# Building a minibinder against an exposed edge of dUTPase

The target is deoxyuridine 5'-triphosphate nucleotidohydrolase (dUTPase), the enzyme that breaks down dUTP and so helps keep uracil out of DNA. The site runs mostly from R30 to P44, with K92, Q94, Y96 and N104 alongside. It poses a mixed chemical problem: strand backbone that can hydrogen-bond, small greasy patches at A33, V41 and L42, acidic E31 and E34, and basic R30 and K92. A binder has to satisfy all of these at once.

The complexes are computer models, and the effects on binding are predictions scored from those modelled interfaces; nothing here was measured.

Target sequence: MKINIKRIDKTLPLPKYETAGSVGFDLICRESAEIVPQSIVLIPANVIVETPPGYMLMVCLRSSTPRKFGLMVPQGVGIVDNDYCGEEDELKIQVYNFTDSIVNVERGSRIAQAIFVRVDTAEWNEVEKMSAASRGGFGSTDR

Starting binder, a 76-residue minibinder: GERRVVSRPLRLDRHGPAAEAEIERAIADFKARHADDPGLELMLYYNPRTGYYYISASPDEELRDAFDAFVAELAR

Predicted starting complex, target first:
């Protein structure tokens, strides 16, 4: 599928899928970071991505990042909405330094990845009573 | 100079909405005083494990000392 993408700094490469089997593309740190123990930072990822309707963009770390850097994603994963694609809506990599040492990340590092995930949104149909047939069987219509 | 993301602990005796509002006003004032660095972004958060607030920021090289002084001044 074709995705609109803008780079903030064109001296860094566009993200790419590393192999034919890759489901995620690596994000590239636009700035170096110095992260004190037990702290959270947002590292700019150099791109604005227009995620199409019916999808979300999921941001997570590469599998090696926790053991290589001592970083984790404090919210589990980043969930990027379709409308987070204006001129100020650069993707950010939110990371937590779970170690007792300063962690340094160099500009150009690939510590995170992003994945386009198909999603649906709900329209609520609020009910007063759920079907009592959790075991199947006899819902009542005589009341 | 070169921009770098940094984080710093802000050690205060208090936390909660009133403390956060006071710090956020100081952050807004600091950002306004340095409007000549349009890439400067700041974030405040509280870590209950350490009992500290933290400020992360993206100062350029010329602003790093000023940012550290700002954090130190808030802690008084």
């Amino acid at each position: 599928m074709k995705i609109n993408i803008k780079r903030i700094d064109k001296t860094l490469p566009l993200p790419k899928y590393e192999t034919a089997g890759s489901v995620g593309f690596d994000l590239i740190c636009r700035e170096s970071a110095e992260i004190v123990p037990q702290s959270i930072v947002l590292i700019p990822a150099n791109v604005i991505v227009e995620t199409p309707p019916g999808y979300m963009l999921m941001v997570c770390l590469r599998s090696s990042t926790p053991r290589k850097f001592g970083l984790m994603v404090p919210q589990g994963v980043g969930i990027v909405d379709n409308d987070y694609c204006g001129e100020e809506d650069e993707l950010k990599i939110q990371v937590y330094n779970f170690t007792d040492s300063i962690v340094n990340v160099e500009r150009g590092s690939r510590i995170a990845q992003a994945i386009f995930v198909r999603v649906d949104t709900a329209e609520w149909n609020e009910v007063e009573k759920m079907s009592a047939a959790s075991r199947g069987g006899f819902g009542s219509t005589d009341r | 100079g070169e921009r770098r993301v940094v984080s710093r602990p802000l050690r205060l005796d208090r936390h909660g909405p009133a403390a956060e509002a006071e710090i956020e006003r100081a952050i807004a004032d600091f950002k306004a005083r340095h409007a000549d660095d349009p890439g400067l972004e700041l974030m405040l958060y509280y870590n209950p494990r350490t009992g500290y607030y933290y400020i992360s920021a993206s100062p350029d090289e010329e602003l790093r000392d000023a940012f550290d002084a700002f954090v130190a001044e808030l802690a008084r």

Each step below tries its swaps on the best design so far.

## 1. R4F + D60R

R4 sits on the binder's first strand and D60 on its third. Together, the two swaps are predicted to be beneficial, and both are kept. R4 rests against target S32 and hydrogen-bonds to N104; F4 only grazes E31 and S32. Residue 60 has no steady target contact before or after. Binder V6 now sits against E34, but the contacts don't really explain the gain.

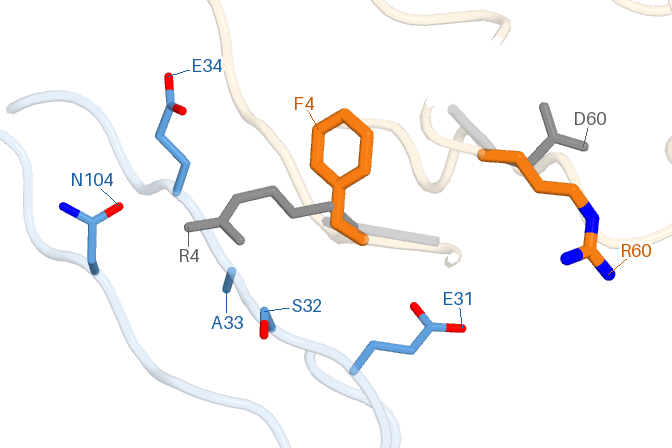
Close-up of R4F + D60R near target E31, S32, A33, E34 and N104, with the old side chains gray, the new ones orange and the target's residues blue. The close-ups each come from a single predicted structure, whose polar contacts are dashed; the text follows the consensus of the predictions, so the two can differ.

## 2. S7T + R8G + E41D

The modelled interaction gets much weaker, so all three swaps are dropped. In the best design so far, the S7 backbone pairs with that of target E34, while its side chain hydrogen-bonds to S39 and to the backbone of V36. R8 forms a salt bridge with E34, and E41, on the second strand, forms one with K92. The variant's pose is too uncertain to read. One likely cost is the charge that glycine cannot offer E34.

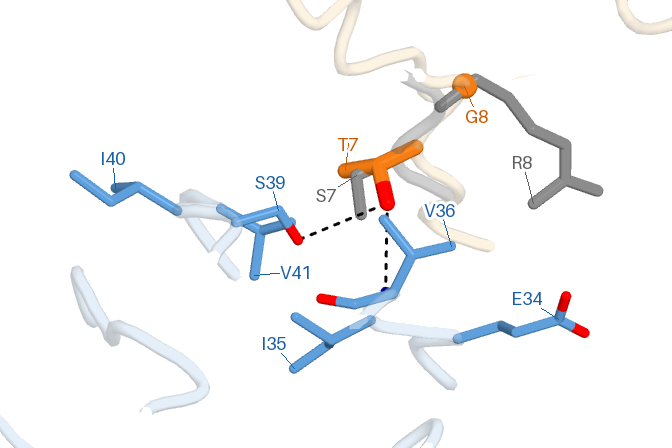
Close-up of S7T and R8G, with target E34, I35, V36, S39, I40 and V41.

## 3. F4L + R8K + E41I

This combination is predicted to be strongly deleterious and is not carried forward. F4 was making only light contact with E31 and S32, whereas R8 and E41 each held a salt bridge, to E34 and K92. No reliable pose comes back. Isoleucine has no charge to pair with K92, which may be part of the problem, but the three swaps cannot be separated.

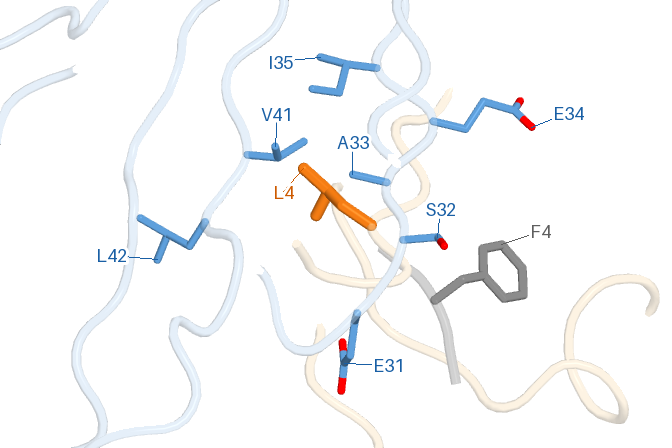
Close-up of F4L laid onto the earlier design's pose, with target E31, S32, A33, E34, I35, V41 and L42.

## 4. V5Y + R8K

Computed binding goes down sharply, and the best design so far stands. V5 lies in the middle of the first strand, its backbone paired with S32 and E34 and its side chain against A33 and V41. The model cannot place this variant with confidence. Tyrosine is far larger than valine and may not fit beside those small residues, though R8K changes at the same time.

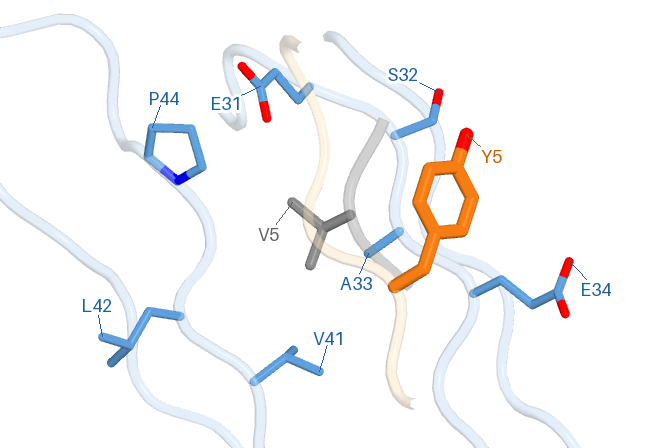
Close-up of V5Y laid onto the earlier design's pose, with target E31, S32, A33, E34, V41, L42 and P44.

## 5. R8Y + P9Y

Predicted binding is much weaker with this pair of tyrosines, and neither is retained. Y8 gives up the salt bridge to E34 for a glancing touch on V36. Y9 brushes V36 just as P9 did, and V6 loses its contact with E34. The simplest inference is that E34 misses its positively charged partner.

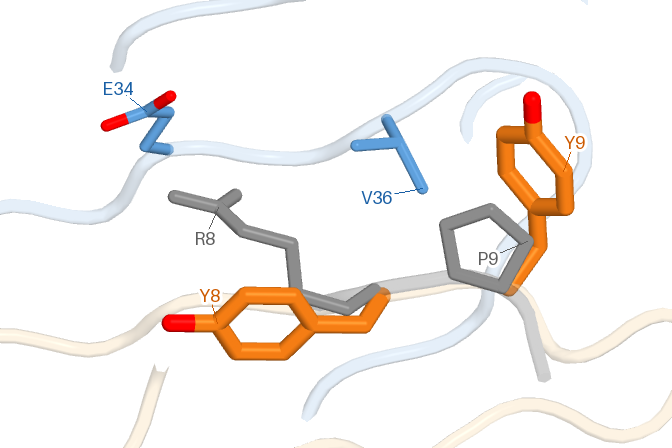
Close-up of R8Y + P9Y, with target E34 and V36.

## 6. R8D + R49H

The pair is predicted to be strongly deleterious, so both arginines stay. R49, in a loop, has no steady target contact in the best design so far, while R8 pairs with E34. The variant's interface cannot be modelled reliably. Aspartate would put a negative charge where E34 is already negative, a plausible source of repulsion.

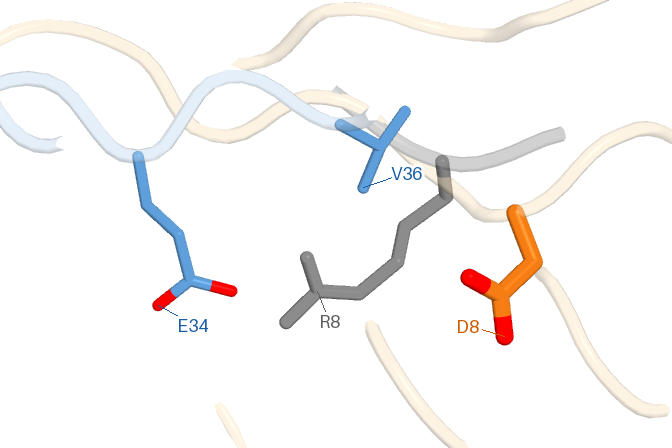
Close-up of R8D laid onto the earlier design's pose, with target E34 and V36.

## 7. F4R + P9V

Here the modelled interaction gets stronger, and both swaps are carried forward. Position 4 returns to its starting residue, now with R60 and V9 elsewhere in the binder. R4 rests against S32, and V9 touches V36 as lightly as P9 did. Meanwhile V6 loses its contact with E34, and R64, on the second helix, loses a salt bridge to the same residue. The listed contacts don't account for the improvement.

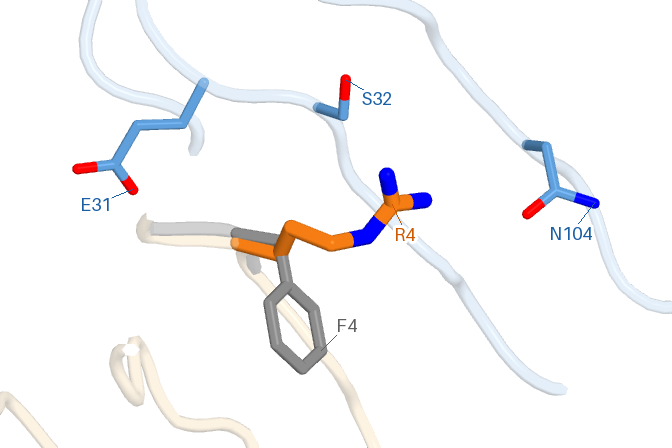
Close-up of F4R, with target E31, S32 and N104.

## 8. V9T + E41D + Y54F

The trio is predicted to be deleterious, and the previous design is kept. T9 still only brushes V36, and D41 keeps the salt bridge to K92. F54, on the third strand, holds S39 and gains I40 but leaves V36 and Q38. S58 picks up a hydrogen bond to E31, yet R3 loses its salt bridge there, M43 comes off I40 and Y45 comes off S39. These scattered losses probably outweigh the gains, with no single swap to blame.

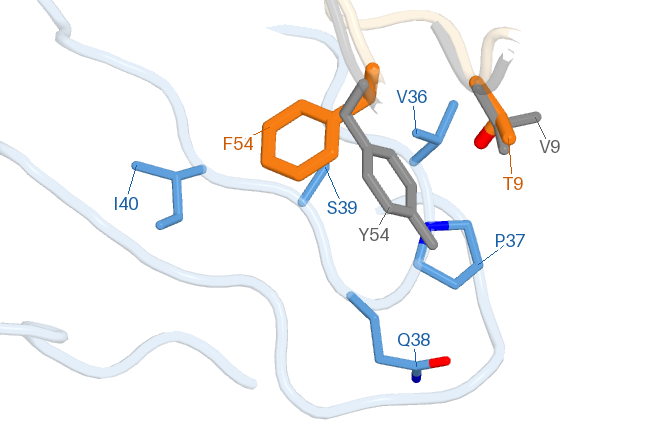
Close-up of Y54F and V9T, with target V36, P37, Q38, S39 and I40.

## 9. Y45R + N47L

Computed binding falls steeply, and neither swap is adopted. On the second strand, Y45 lies against S39 and I40 and hydrogen-bonds to the backbone of I40, while the N47 side chain bonds to the backbone of Q38. Both replacements lose steady contact, the pose shifts, and the salt bridges from R3 to E31 and E41 to K92 disappear. Leucine cannot make a side-chain hydrogen bond, which probably contributes.

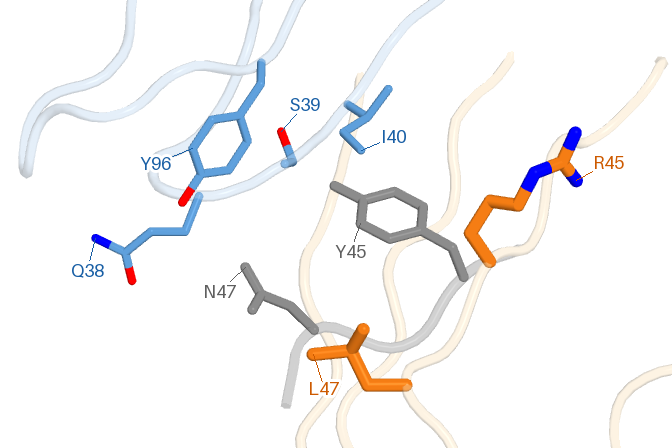
Close-up of Y45R + N47L, with target Q38, S39, I40 and Y96.

## 10. I27M + Y45F + P59I

This set is predicted to be beneficial, and all three swaps join the best design so far. F45 keeps its place against S39 and I40 but loses the hydrogen bond to the backbone of I40. Residues 27 and 59 have no steady target contact in either version. Elsewhere, M43 reaches V41 and S58 bonds to E31, while R4 loosens from S32 and R3 comes near the like-charged R30. The ring at position 45 may matter more than its hydroxyl, but the gain belongs to the set.

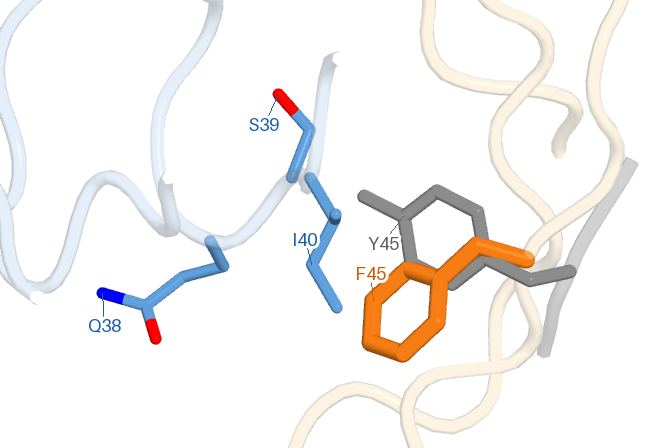
Close-up of Y45F, with target Q38, S39 and I40.

## 11. R4E + V6A

Predicted binding is far weaker, so R4 and V6 remain. R4 lightly touches E31, S32, A33, E34 and N104, and V6 grazes E34. The variant gives no dependable pose. Glutamate brings a negative charge close to acidic E31 and E34, which would be expected to repel.

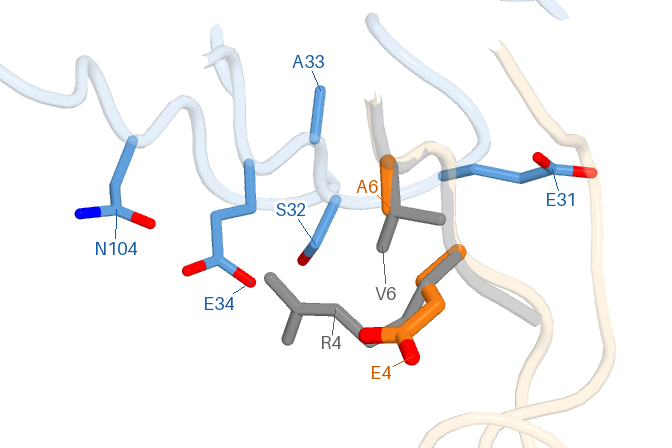
Close-up of R4E + V6A, with target E31, S32, A33, E34 and N104.

## 12. V6Y + E41Q

The prediction is neutral, and the best design so far is left unchanged. Y6 makes firmer contact with E34 than V6 did. Against that, uncharged Q41 loses the salt bridge to K92, and R64 loses its own to E34. Gain and loss may roughly cancel.

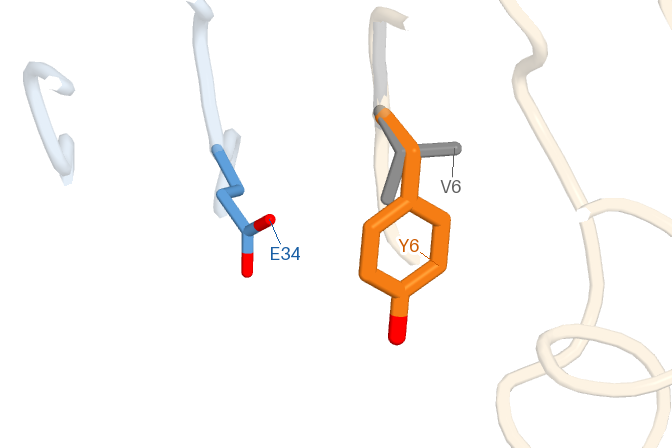
Close-up of V6Y, with target E34.

## 13. V5Y + R64K

The modelled interaction gets much weaker, and both swaps are rejected. This time the variant can be placed. Y5 keeps the backbone pairing with S32 and E34, reaches L42 and P44, and hydrogen-bonds to the backbone of L42. However, it leaves E31, K64 makes no steady contact where R64 had bridged to E34, and S56 comes off V41. Tyrosine's bulk may carry a cost that the contact list does not show.

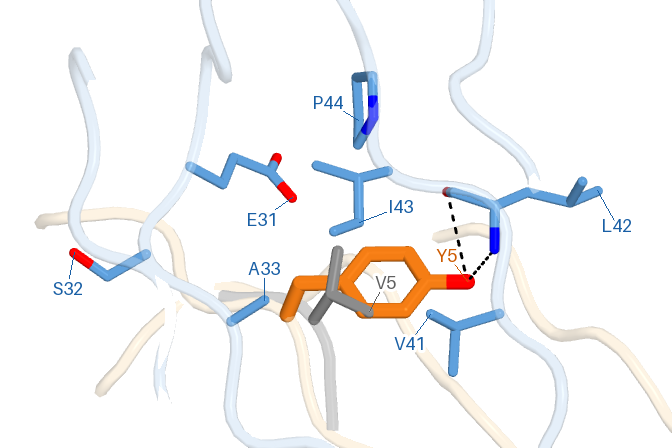
Close-up of V5Y, with target E31, S32, A33, V41, L42, I43 and P44.

## 14. S7N + N47S

Together these are predicted to be strongly deleterious, and S7 and N47 stay. N7 keeps its side-chain bonds to S39 and the backbone of V36 and adds contact with V36 and V41, but the backbone pairing with E34 is gone. S47 merely grazes Q38, and T50 and Y54 both leave that residue. The larger asparagine may disturb the strand, though N47S could share the blame.

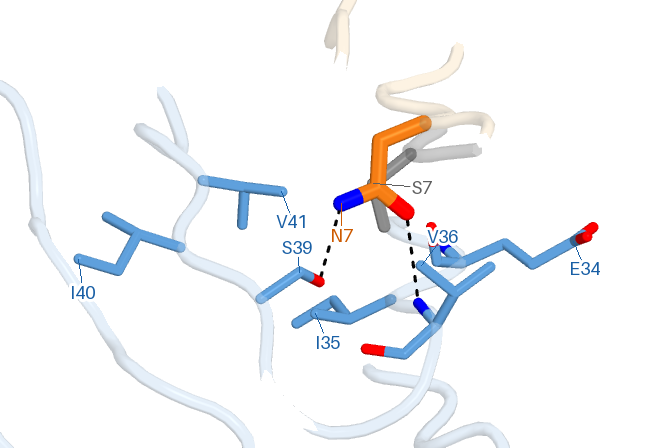
Close-up of S7N, with target E34, I35, V36, S39, I40 and V41.

## 15. S7A + F45Y

Computed binding drops by a large margin, and the pair is discarded. A7 keeps the backbone pairing with E34 but loses the side-chain bonds to S39 and the backbone of V36. Y45 still covers S39 and I40, and adds Q38 along with a hydrogen bond to its backbone. Since position 45 gains contacts, the missing serine hydroxyl is the likelier cost.

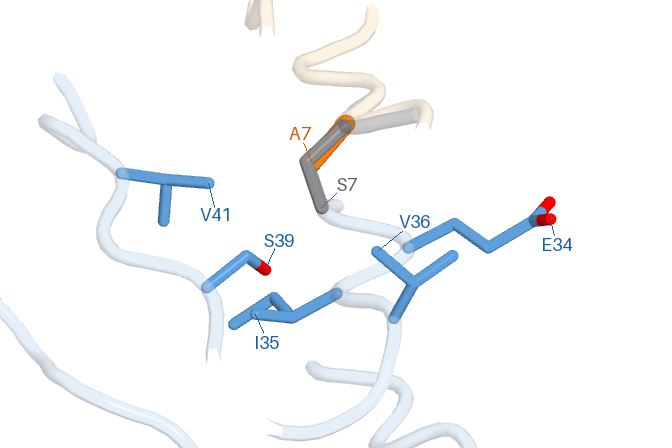
Close-up of S7A, with target E34, I35, V36, S39 and V41.

## 16. S7N + F45V

Predicted binding is again far weaker, and neither swap is kept. N7 retains all of serine's hydrogen bonds and also touches V41. V45 reaches only I40, Y54 leaves Q38 and S56 leaves V41. Valine is smaller than phenylalanine and has no aromatic ring, which may explain part of the loss.

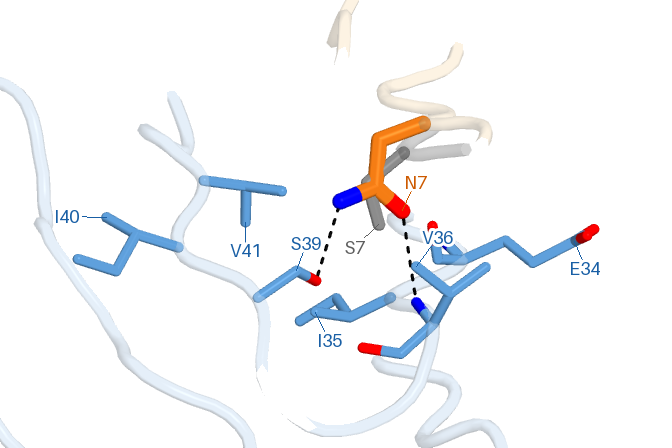
Close-up of S7N, with target E34, I35, V36, S39, I40 and V41.

## 17. R4W + S7A + R49S

This triple swap is predicted to be deleterious, so the best design so far is unchanged. W4 sits more firmly against S32 and A33. A7 again keeps only the backbone pairing with E34, and S49 loses the hydrogen bond R49 made to Q38. The lost polar contacts probably outweigh what tryptophan adds.

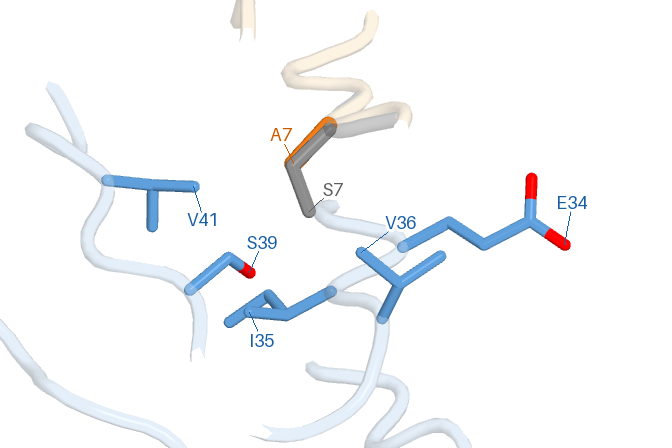
Close-up of S7A, with target E34, I35, V36, S39 and V41.

## The design that emerges

The overall best is the design from step 10. It differs from the start by P9V, I27M, Y45F, P59I and D60R, with arginine back at position 4. Its predicted binding is far stronger than the starting design's, and its interface is modelled with confidence.

Final binder sequence: GERRVVSRVLRLDRHGPAAEAEIERAMADFKARHADDPGLELMLFYNPRTGYYYISASIREELRDAFDAFVAELAR

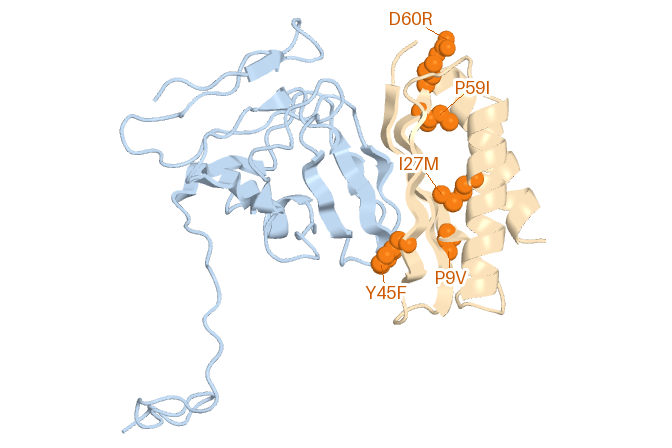
The whole final complex, with the target pale blue, the binder pale orange and the side chains that differ from the start shown as orange spheres.

## What this target wants from a binder

The predictions favor a first strand that pairs with the target's backbone at S32 and E34. Within it, position 5 favors a compact greasy side chain: valine suits A33 and V41, while tyrosine falls badly in both of its trials. Position 7 favors serine, small and able to hydrogen-bond; threonine, asparagine and alanine all accompany losses. Position 8 favors arginine opposite E34. Lysine also fails there despite its positive charge, but never without other swaps.

On the second strand, position 45 favors an aromatic ring over S39 and I40, with phenylalanine against tyrosine unsettled. Position 47 favors asparagine, which bonds to the backbone of Q38. An acid at 41 can pair with K92, but the neutral result with glutamine suggests this is not essential in every context. Y54 and R49 look worth keeping, on thinner evidence.

Position 4 is ambiguous, since arginine and phenylalanine each appear in improving steps. The swaps at 27, 59 and 60 touch nothing on the target, so their share of the gain is unknown.

What to avoid is clearer: negative charge facing E31 and E34, bulk at position 5, and the loss of polar side chains that bond to the target's backbone. Extra contacts alone are a poor guide, as V5Y shows. Because every step combined swaps, these remain preferences to test singly.